Mutating a nanobody against a Lactobacillus N-acetyltransferase

Target, an N-acetyltransferase from Lactobacillus: MYNPQDPHQFFETYDNNDVLVCRWTMDQIDRKDGTVWVMNHFFFVPTEDSKKSMPRLLDDEMDTVLDIAKESGYPIWPLDPLIIDYFEKHPEFHQIWYHRPFKR

Starting nanobody, numbered sequentially along the chain: DVQLVESGGGLVQAGGSLRLSCAASGFTFSEYIMYWGRQAPGKGREWVSDIDPDGSDAYYASSVKGRFTISRDNAKNTLYLQMNNLKPEDTALYYCVKSDDGGGVFNIVWGQGTQVTVSS

A model of the two together, with the target as the first chain:
């Protein structure tokens, strides 16, 4: 579970048979422009069952990520292409999305 | 078209050093943040280090800080990662990454990667 005092968050999701379905970390890094959460090590286990449930699992997991951003006040830096695509397609994430816009 | 070509990977003993290079083309290299990511076997992608467009500030994951040094040569459109005191846990495919310049994620480009293997 999310602990706001811990700069290193670890998440795992298991199915009813204790088989790992998804995991990722969120790690705070201190930058010149502020503290951000980097989403590291995002890993989704592709089975026939997990592929069918992936859209809902991803929605649930991203709700957790959004809550962490809101609670901590720090933006999220996604690295995995699946998460980046999700952020692009879901406008509620655009305000908490860290992509280092240092130009201009 | 944006192209990022990584090189310099290889097999090295623990405690050794490697220097990775990334040749960039298809964009104004000096205007962009560049970074290195990596993916170890059985794990997801991890941010390693990044560097501001003019090279003035660099940042590192805690697992590599003090051992790795990111740099860039804007005249040569080349990004570097000097890796010292390598450990078996540094074994991964290392990617050069171009960040976007504003509000779009679609412009993030990853190279094909260069393999680093650290034996004990």
């Amino acid at each position: 579970m999310y602990n706001p005092q811990d700069p290193h968050q670890f998440f795992e999701t298991y199915d009813n048979n204790d088989v790992l379905v998804c995991r990722w970390t969120m790690d705070q890094i201190d930058r010149k422009d502020g503290t951000v959460w980097v989403m590291n090590h995002f890993f989704f286990v592709p089975t026939e069952d997990s592929k069918k449930s992936m859209p809902r699992l991803l929605d649930d997991e991203m709700d957790t990520v959004l809550d962490i951003a809101k609670e901590s006040g720090y933006p999220i830096w996604p690295l995995d292409p699946l998460i980046i695509d999700y952020f692009e397609k879901h406008p509620e994430f655009h305000q908490i999305w860290y992509h280092r816009p240092f130009k201009r | 078209d944006v192209q990022l070509v990584e090189s310099g990977g290889g097999l090295v003993q623990a405690g050794g050093s490697l220097r990775l290079s990334c040749a960039a083309s298809g964009f104004t290299f000096s205007e962009y943040i560049m970074y290195w990511g990596r993916q170890a076997p059985g794990k997801g992608r991890e941010w390693v280090s990044d560097i501001d467009p003019d090279g003035s500030d660099a940042y590192y994951a805690s697992s590599v800080k003090g051992r790795f040094t990111i740099s860039r040569d804007n005249a040569k459109n080349t990004l570097y990662l000097q890796m010292n005191n390598l450990k078996p846990e540094d074994t991964a495919l290392y990617y050069c990454v171009k960040s976007d310049d504003g509000g779009g994620v679609f412009n993030i480009v990853w190279g094909q990667g260069t393999q680093v293997t650290v034996s004990s």

All structures and outcomes here are computed predictions, and none has been confirmed by experiment.

Variant 1. The starting design receives Y32F, D50R and D101P. Binder D50 forms salt bridges with target R31 and R100, while binder Y32 and D101 only graze target K103. The variant is predicted to bind far worse, and no reliable pose emerges. An arginine facing two arginines probably repels them, though the other mutations may contribute.

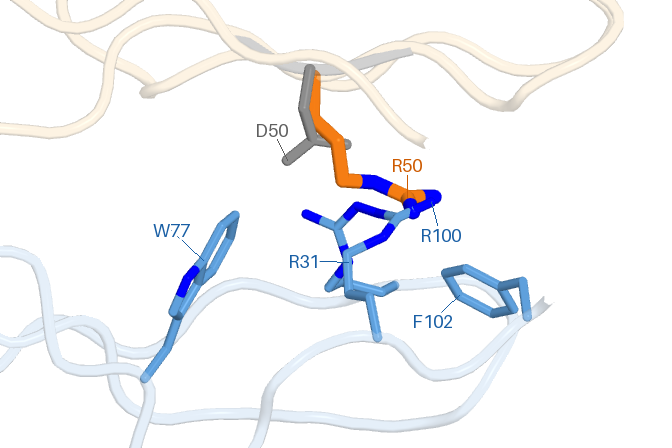
D50R is overlaid on the earlier pose near target R31 and R100, with the old side chain gray, the new one orange and target residues blue. Dashes in these pictures mark polar contacts in a single prediction; only those that persist from model to model count as bonds in the text.

Variant 2. E31P, D50Q and D52Q replace three acids of the starting design: E31 pairs with target K103, D50 with target R31 and R100, and D52 with target R100. The calculation strongly disfavors the set and cannot place the binder with confidence. Glutamine can hydrogen bond but has no charge, so lost salt bridges are a likely cause.

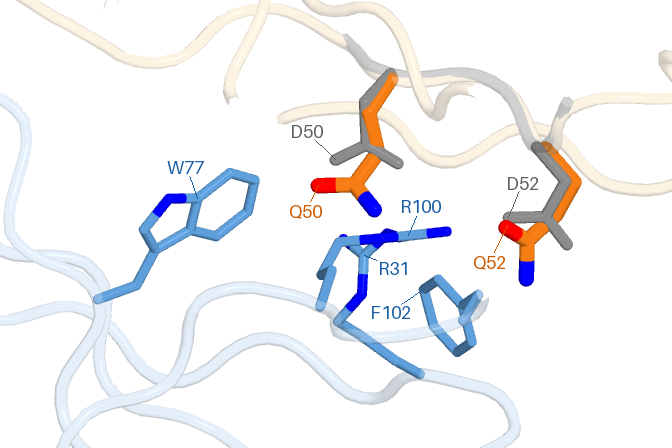
D50Q and D52Q are overlaid on the earlier pose near target R31 and R100.

Variant 3. Y32W, D50Y and V105F enlarge residues that respectively brush target K103, bridge target R31 and R100, and rest on target W97. Predicted binding is far worse, with an uncertain pose. Tyrosine, like arginine and glutamine, removes the negative charge at binder position 50, which may be the common problem.

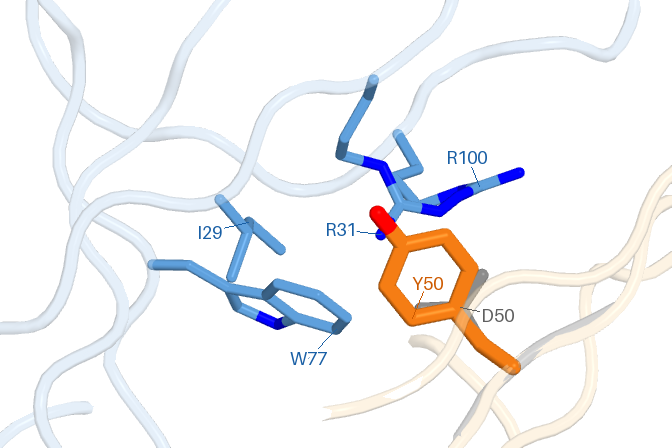
D50Y is overlaid on the earlier pose among target R31, W77 and R100.

Variant 4. S99R, D101R and F106Y all fall in the binder's CDR3 loop. S99 has no stable contact, D101 grazes target K103, and F106 lies against target E88. The variant is predicted to bind worse. Its placement is unresolved, but the added arginines may be unwelcome near target R100 and K103.

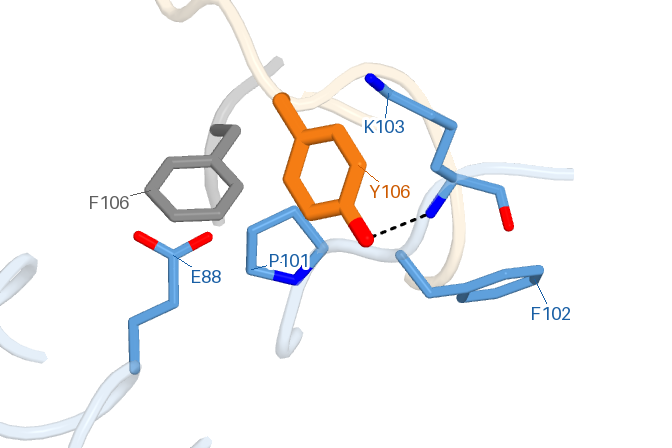
F106Y is shown with target E88, P101, F102 and K103.

Variant 5. The mutations are E31R, D57K and G102S. Binder E31 and D57 form salt bridges with target K103 and K32 respectively, and G102 lightly touches target H99. This combination is strongly disfavored by the calculation and yields no dependable pose. Both charge reversals would put a positive group by a target lysine, plausibly turning attraction into repulsion.

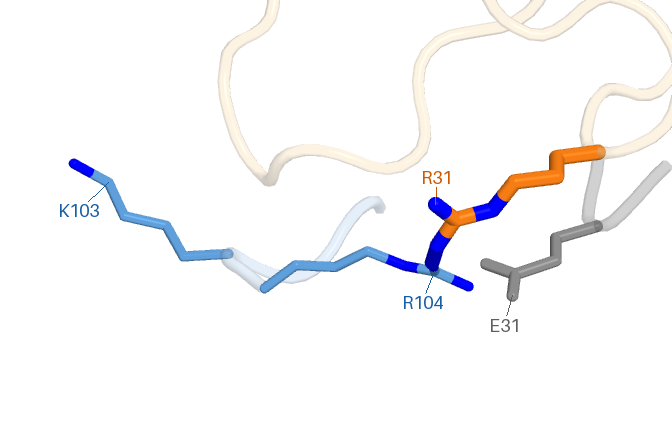
E31R is shown with target K103 and R104.

Variant 6. E31R now comes with D101S and V105I. Binder E31 pairs with target K103, which D101 also brushes, and V105 sits on target W97. The variant is predicted to bind worse, so the starting design remains the running best. No pose is trustworthy enough to explain this, although removing two acids near target K103 could matter.

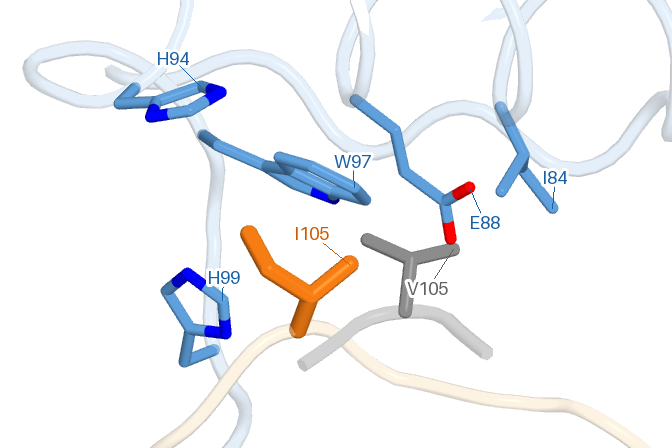
V105I is shown with target I84, W97 and H99.

Variant 7. D52H, D101Q and G102H alter the salt bridge from binder D52 to target R100 and two marginal contacts, with target K103 and H99. Predicted binding is far worse, and the binder has no clear placement. Histidine is mostly neutral and cannot replace an acid beside arginine, making D52H a reasonable but unproven suspect.

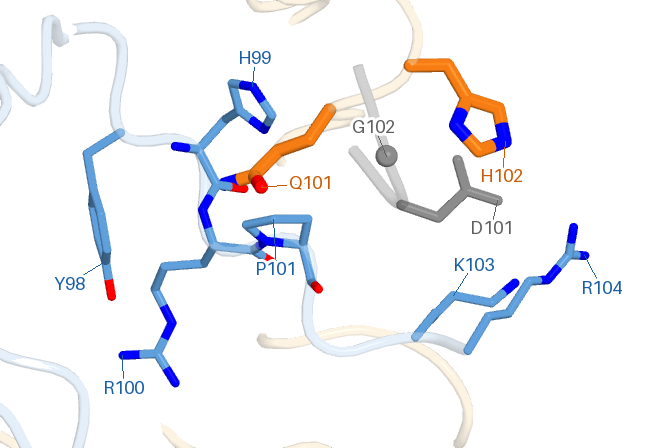
D101Q and G102H are overlaid on the earlier pose near target H99 and K103.

Variant 8. S99Y, D100P and F106Y change CDR3. Binder S99 has no steady partner, D100 skims target H99 and R100, and F106 packs against target E88. The variant is predicted to bind better and becomes the running best. Binder Y99 hydrogen bonds to target W77 and packs against target W77 and H99. Binder P100 rests on target P101, which binder Y106 just reaches. A ring filling space that serine leaves empty is a plausible source of the gain, but no mutation is tested alone.

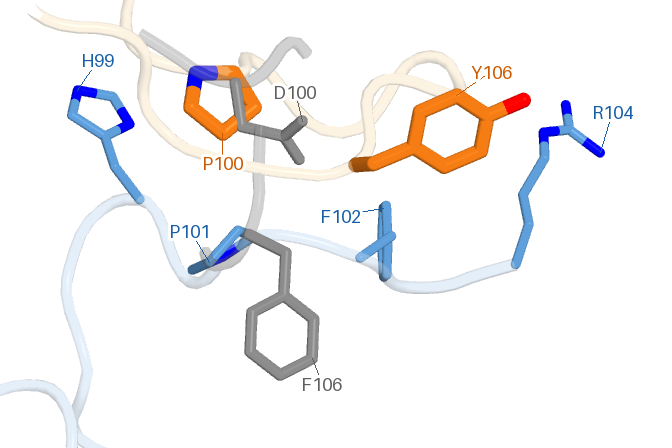
F106Y and D100P are shown near target H99 and P101, with the old binder overlaid on the new pose.

Variant 9. I33V, G102P and I108P are added to variant 8. There, binder I33 grazes target H99, G102 grazes target F102, and I108 lies on target I84. The calculation strongly favors this variant, which becomes the running best. V33 packs against target R100, P102 against target F102, and P108 against target I84. In the binder framework, R45 gains packing and a hydrogen bond to the backbone at target L79, and E46 gains packing on target N40. The prolines may stiffen CDR3 in a shape that seats the whole nanobody better, though V33 could share the credit.

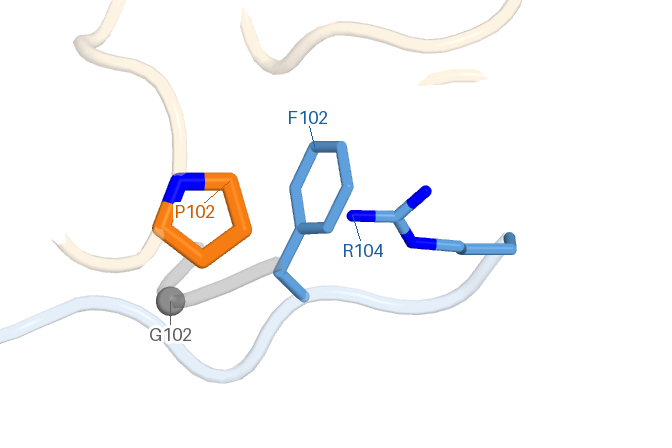
G102P is shown with target F102 and R104.

Variant 10. E31A, D52E and Y59F are made on variant 9. Binder E31 only brushes target F102, and D52 pairs with target R100. Binder Y59 lies on target R31 and hydrogen bonds to the backbone of target K32. The result is predicted to bind worse. E52 keeps the salt bridge, A31 has no stable contact, and F59 packs against target R31 and K32 without the hydrogen bond. Binder W47 also loses target V38. The missing hydroxyl or the longer acid may shift the fit.

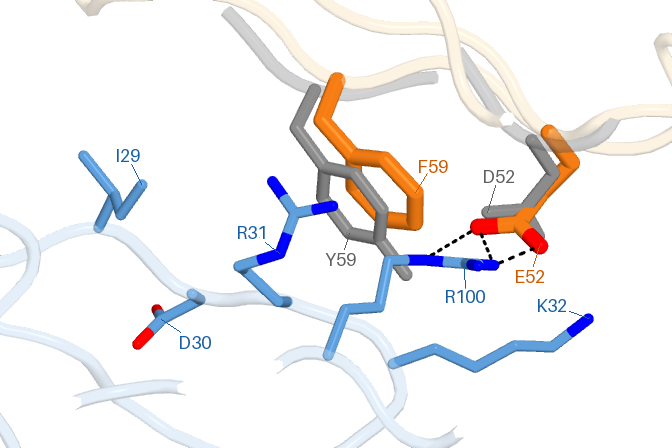
Y59F and D52E are shown with target R31, K32 and R100.

Variant 11. The mutations are P102G, Y106F and P108G. In the running best, the prolines contact target F102 and I84, while Y106 nestles against target I84, W97 and H99, its backbone hydrogen bonded to target E88. Predicted binding is far worse. G102 makes a backbone hydrogen bond to target H99, F106 keeps only target I84, and G108 has no steady contact. Binder Y59 and V105 gain packing, but Y35 loses target W77 and R45 loses target L79. A more flexible loop may unsettle the wider interface.

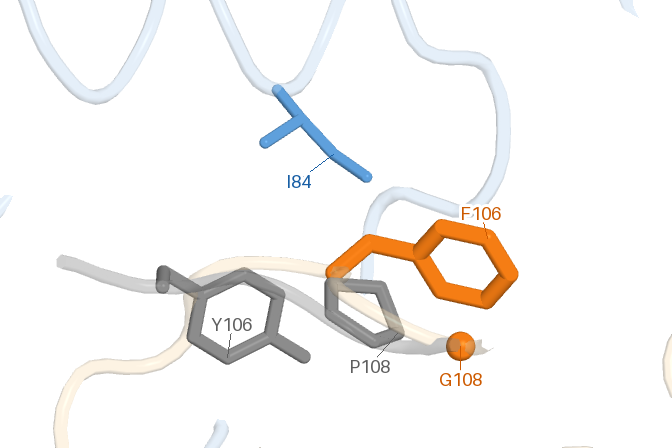
Y106F and P108G are shown by target I84, with the old binder overlaid on the new pose.

Variant 12. D57L, Y59F and Y106D span CDR2 and CDR3. Binder D57 pairs with target K32, Y59 contacts target R31 and K32, and Y106 lies against target I84, W97 and H99. The calculation strongly disfavors the variant. The binder adopts a different pose, with its L57 by target D49 and R56, its F59 on a patch including target D15, V21 and S53, and its D106 unengaged. Losing a salt bridge while placing an acid on a largely nonpolar patch probably undermines the original arrangement.

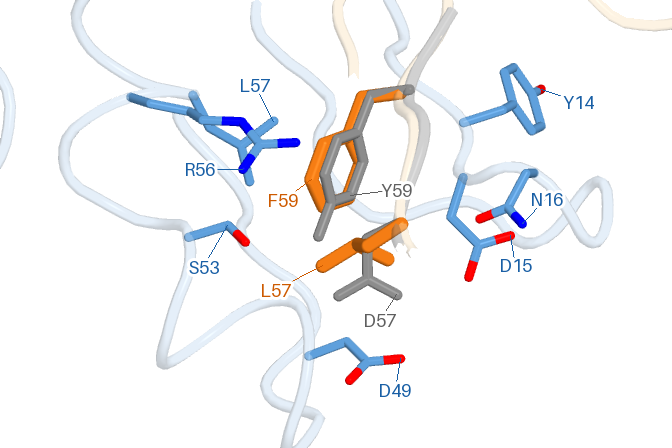
Y59F and D57L are shown near target D15, D49 and R56, with the old binder overlaid on the new pose.

Variant 13. Y35R, Y59M and Y99F replace three binder tyrosines. Y35 touches target W77, Y59 touches target R31, and Y99 touches target W77 and R100. Y59 and Y99 also hydrogen bond to the target backbone, at K32 and R100. The variant is predicted to bind far worse and has no convincing pose. Losing those hydroxyls, or introducing a positive charge beside target W77, could be responsible.

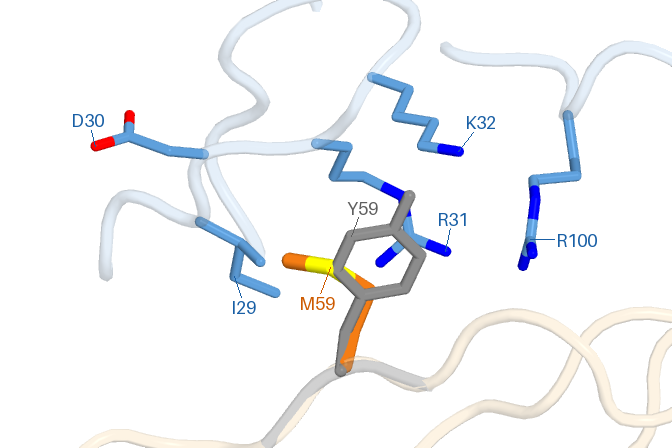
Y59M is overlaid on the earlier pose near target R31 and K32.

Variant 14. E31S, Y99L and Y106F come together. Binder E31 grazes target F102, Y99 engages target W77 and R100, and Y106 contacts target I84, E88, W97 and H99. They are strongly disfavored by the calculation. S31 just reaches target R104, L99 retains only target W77, and F106 retains target W97 and H99. Framework contacts with target L79 and N40 disappear. The tyrosine replacements seem likelier causes than the peripheral E31S.

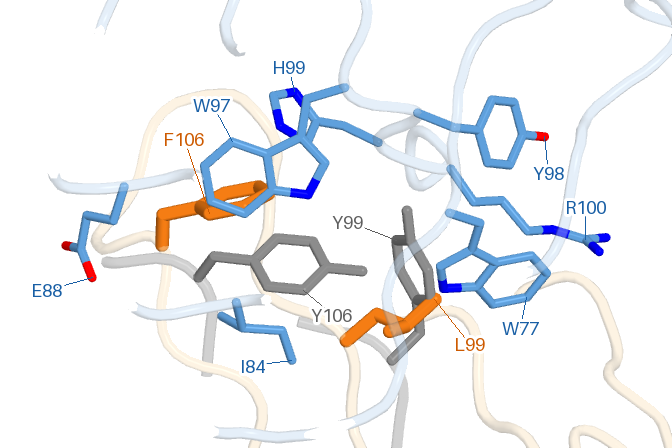
Y106F and Y99L are shown with target W77, I84, W97 and R100.

Variant 15. Y35F, D52E and Y99W act on one patch, where binder Y35 touches target W77, D52 pairs with target R100, and Y99 contacts both. Predicted binding is far worse. F35 and E52 preserve their contacts, and W99 packs against target W77, Y98 and R100 but lacks tyrosine's hydrogen bond. Binder D50 loses its salt bridge to target R100. The larger ring or longer acid may disturb that arginine, even though each mutation looks conservative.

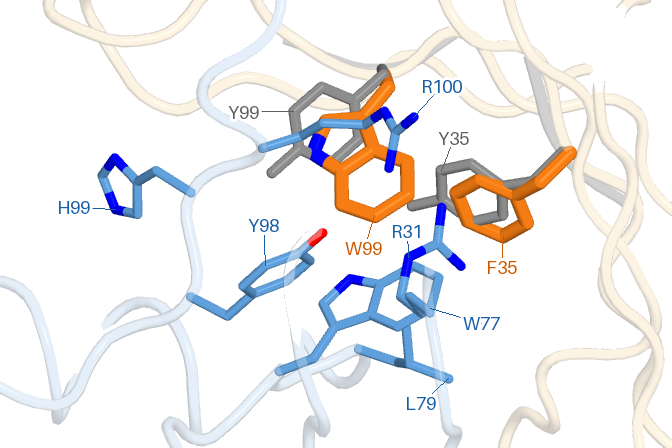
Y99W and Y35F are shown with target W77, Y98 and R100.

Variant 16. The mutations are Y35F, D50F and D52W. Binder Y35 rests on target W77, both aspartates pair with target R100, and D50 also pairs with target R31. The calculation strongly disfavors the variant and leaves its placement uncertain. Bulky, neutral rings probably cannot satisfy the arginines, consistent with every earlier loss of charge at these positions.

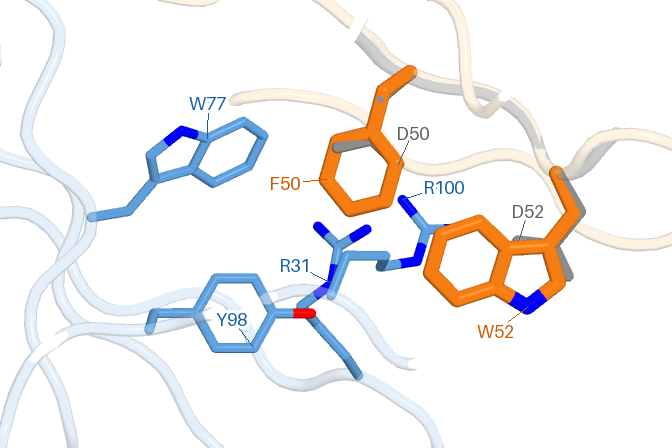
D50F and D52W are overlaid on the earlier pose near target R31 and R100.

Variant 17. Y99L, P102G and Y106F alter CDR3. Y99 contacts target W77 and R100, P102 sits on target F102, and Y106 packs against target I84, W97 and H99. This variant is predicted to bind far worse. L99 keeps only target W77, G102 has no lasting contact, and F106 packs against target E88. Binder Y35 gains target L79, but framework contacts with target L79 and N40 are lost. The resemblance to variant 14 suggests that the shared Y99L and Y106F matter, without separating them.

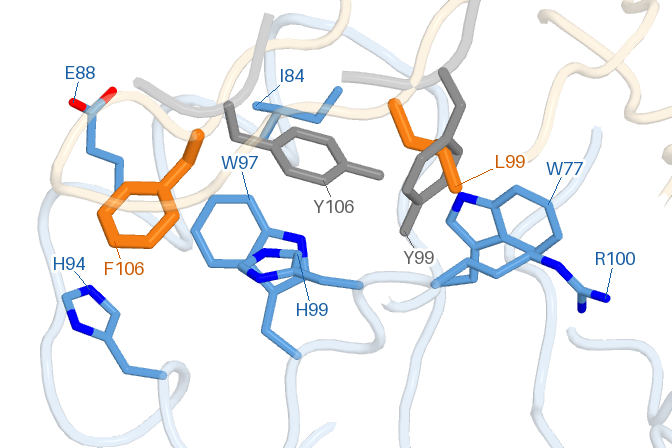
Y106F and Y99L are shown with target W77, E88, W97 and R100.

Variant 18. V33I, Y106W and P108E are introduced. Binder V33 touches target R100, Y106 contacts target I84, E88, W97 and H99, and P108 rests on target I84. The variant is predicted to bind about equally well, and the running best is unchanged. I33 and W106 reproduce the old contacts, E108 only skims target L79 and I84, and binder Y35 gains target L79. These positions appear to allow some variation, although opposing effects could cancel.

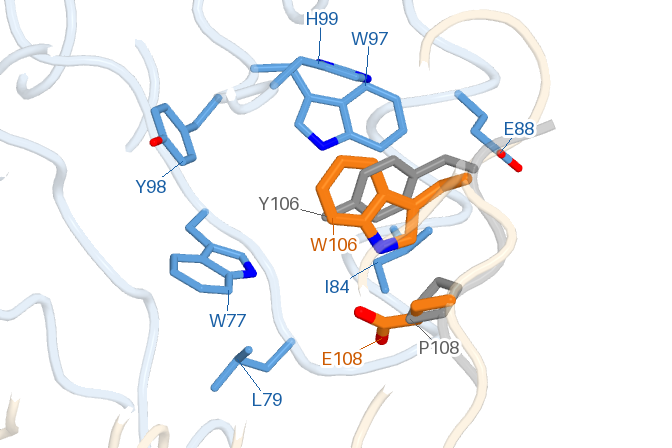
Y106W and P108E are shown with target L79, I84, W97 and H99.

The best design overall is variant 9, which carries I33V, S99Y, D100P, G102P, F106Y and I108P and is predicted to bind far better than the start.

Final sequence: DVQLVESGGGLVQAGGSLRLSCAASGFTFSEYVMYWGRQAPGKGREWVSDIDPDGSDAYYASSVKGRFTISRDNAKNTLYLQMNNLKPEDTALYYCVKYPDPGGVYNPVWGQGTQVTVSS

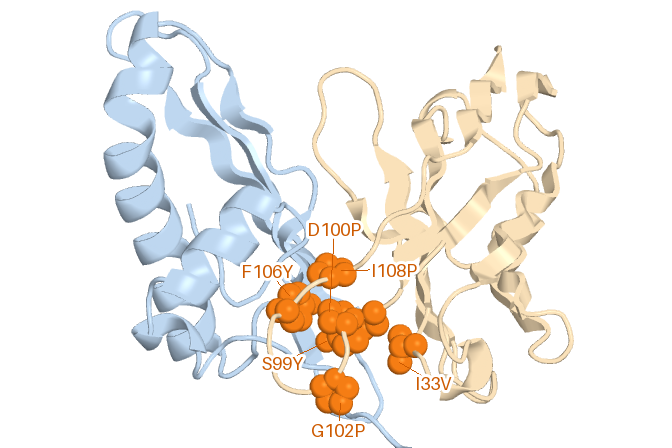
The final complex is shown with the target pale blue, the binder pale orange and the side chains that differ from the start as orange spheres.

Against this target, the predictions favor an acidic CDR2, with binder D50 facing target R31 and R100, D52 facing target R100, and D57 facing target K32. They favor tyrosine at binder positions 59 and 99, where it combines ring packing with a hydrogen bond to the target backbone. Binder Y35 and W47 join Y99 around target W77, while framework R45 and E46 contact the target surface formed by N40, H41, L79 and P81.

In CDR3, the favored design has proline at 102 against target F102 and tyrosine at 106 against target I84, W97 and H99. Tryptophan at 106, isoleucine at 33 and glutamate at 108 are tolerated together. The calculation disfavors combinations that neutralize or reverse the CDR2 charges, lengthen binder D52, add positive residues near the target's basic patch, replace binder Y59 or Y99, or put glycine at 102 with phenylalanine at 106. Because the mutations come in groups, each single-position preference remains an inference.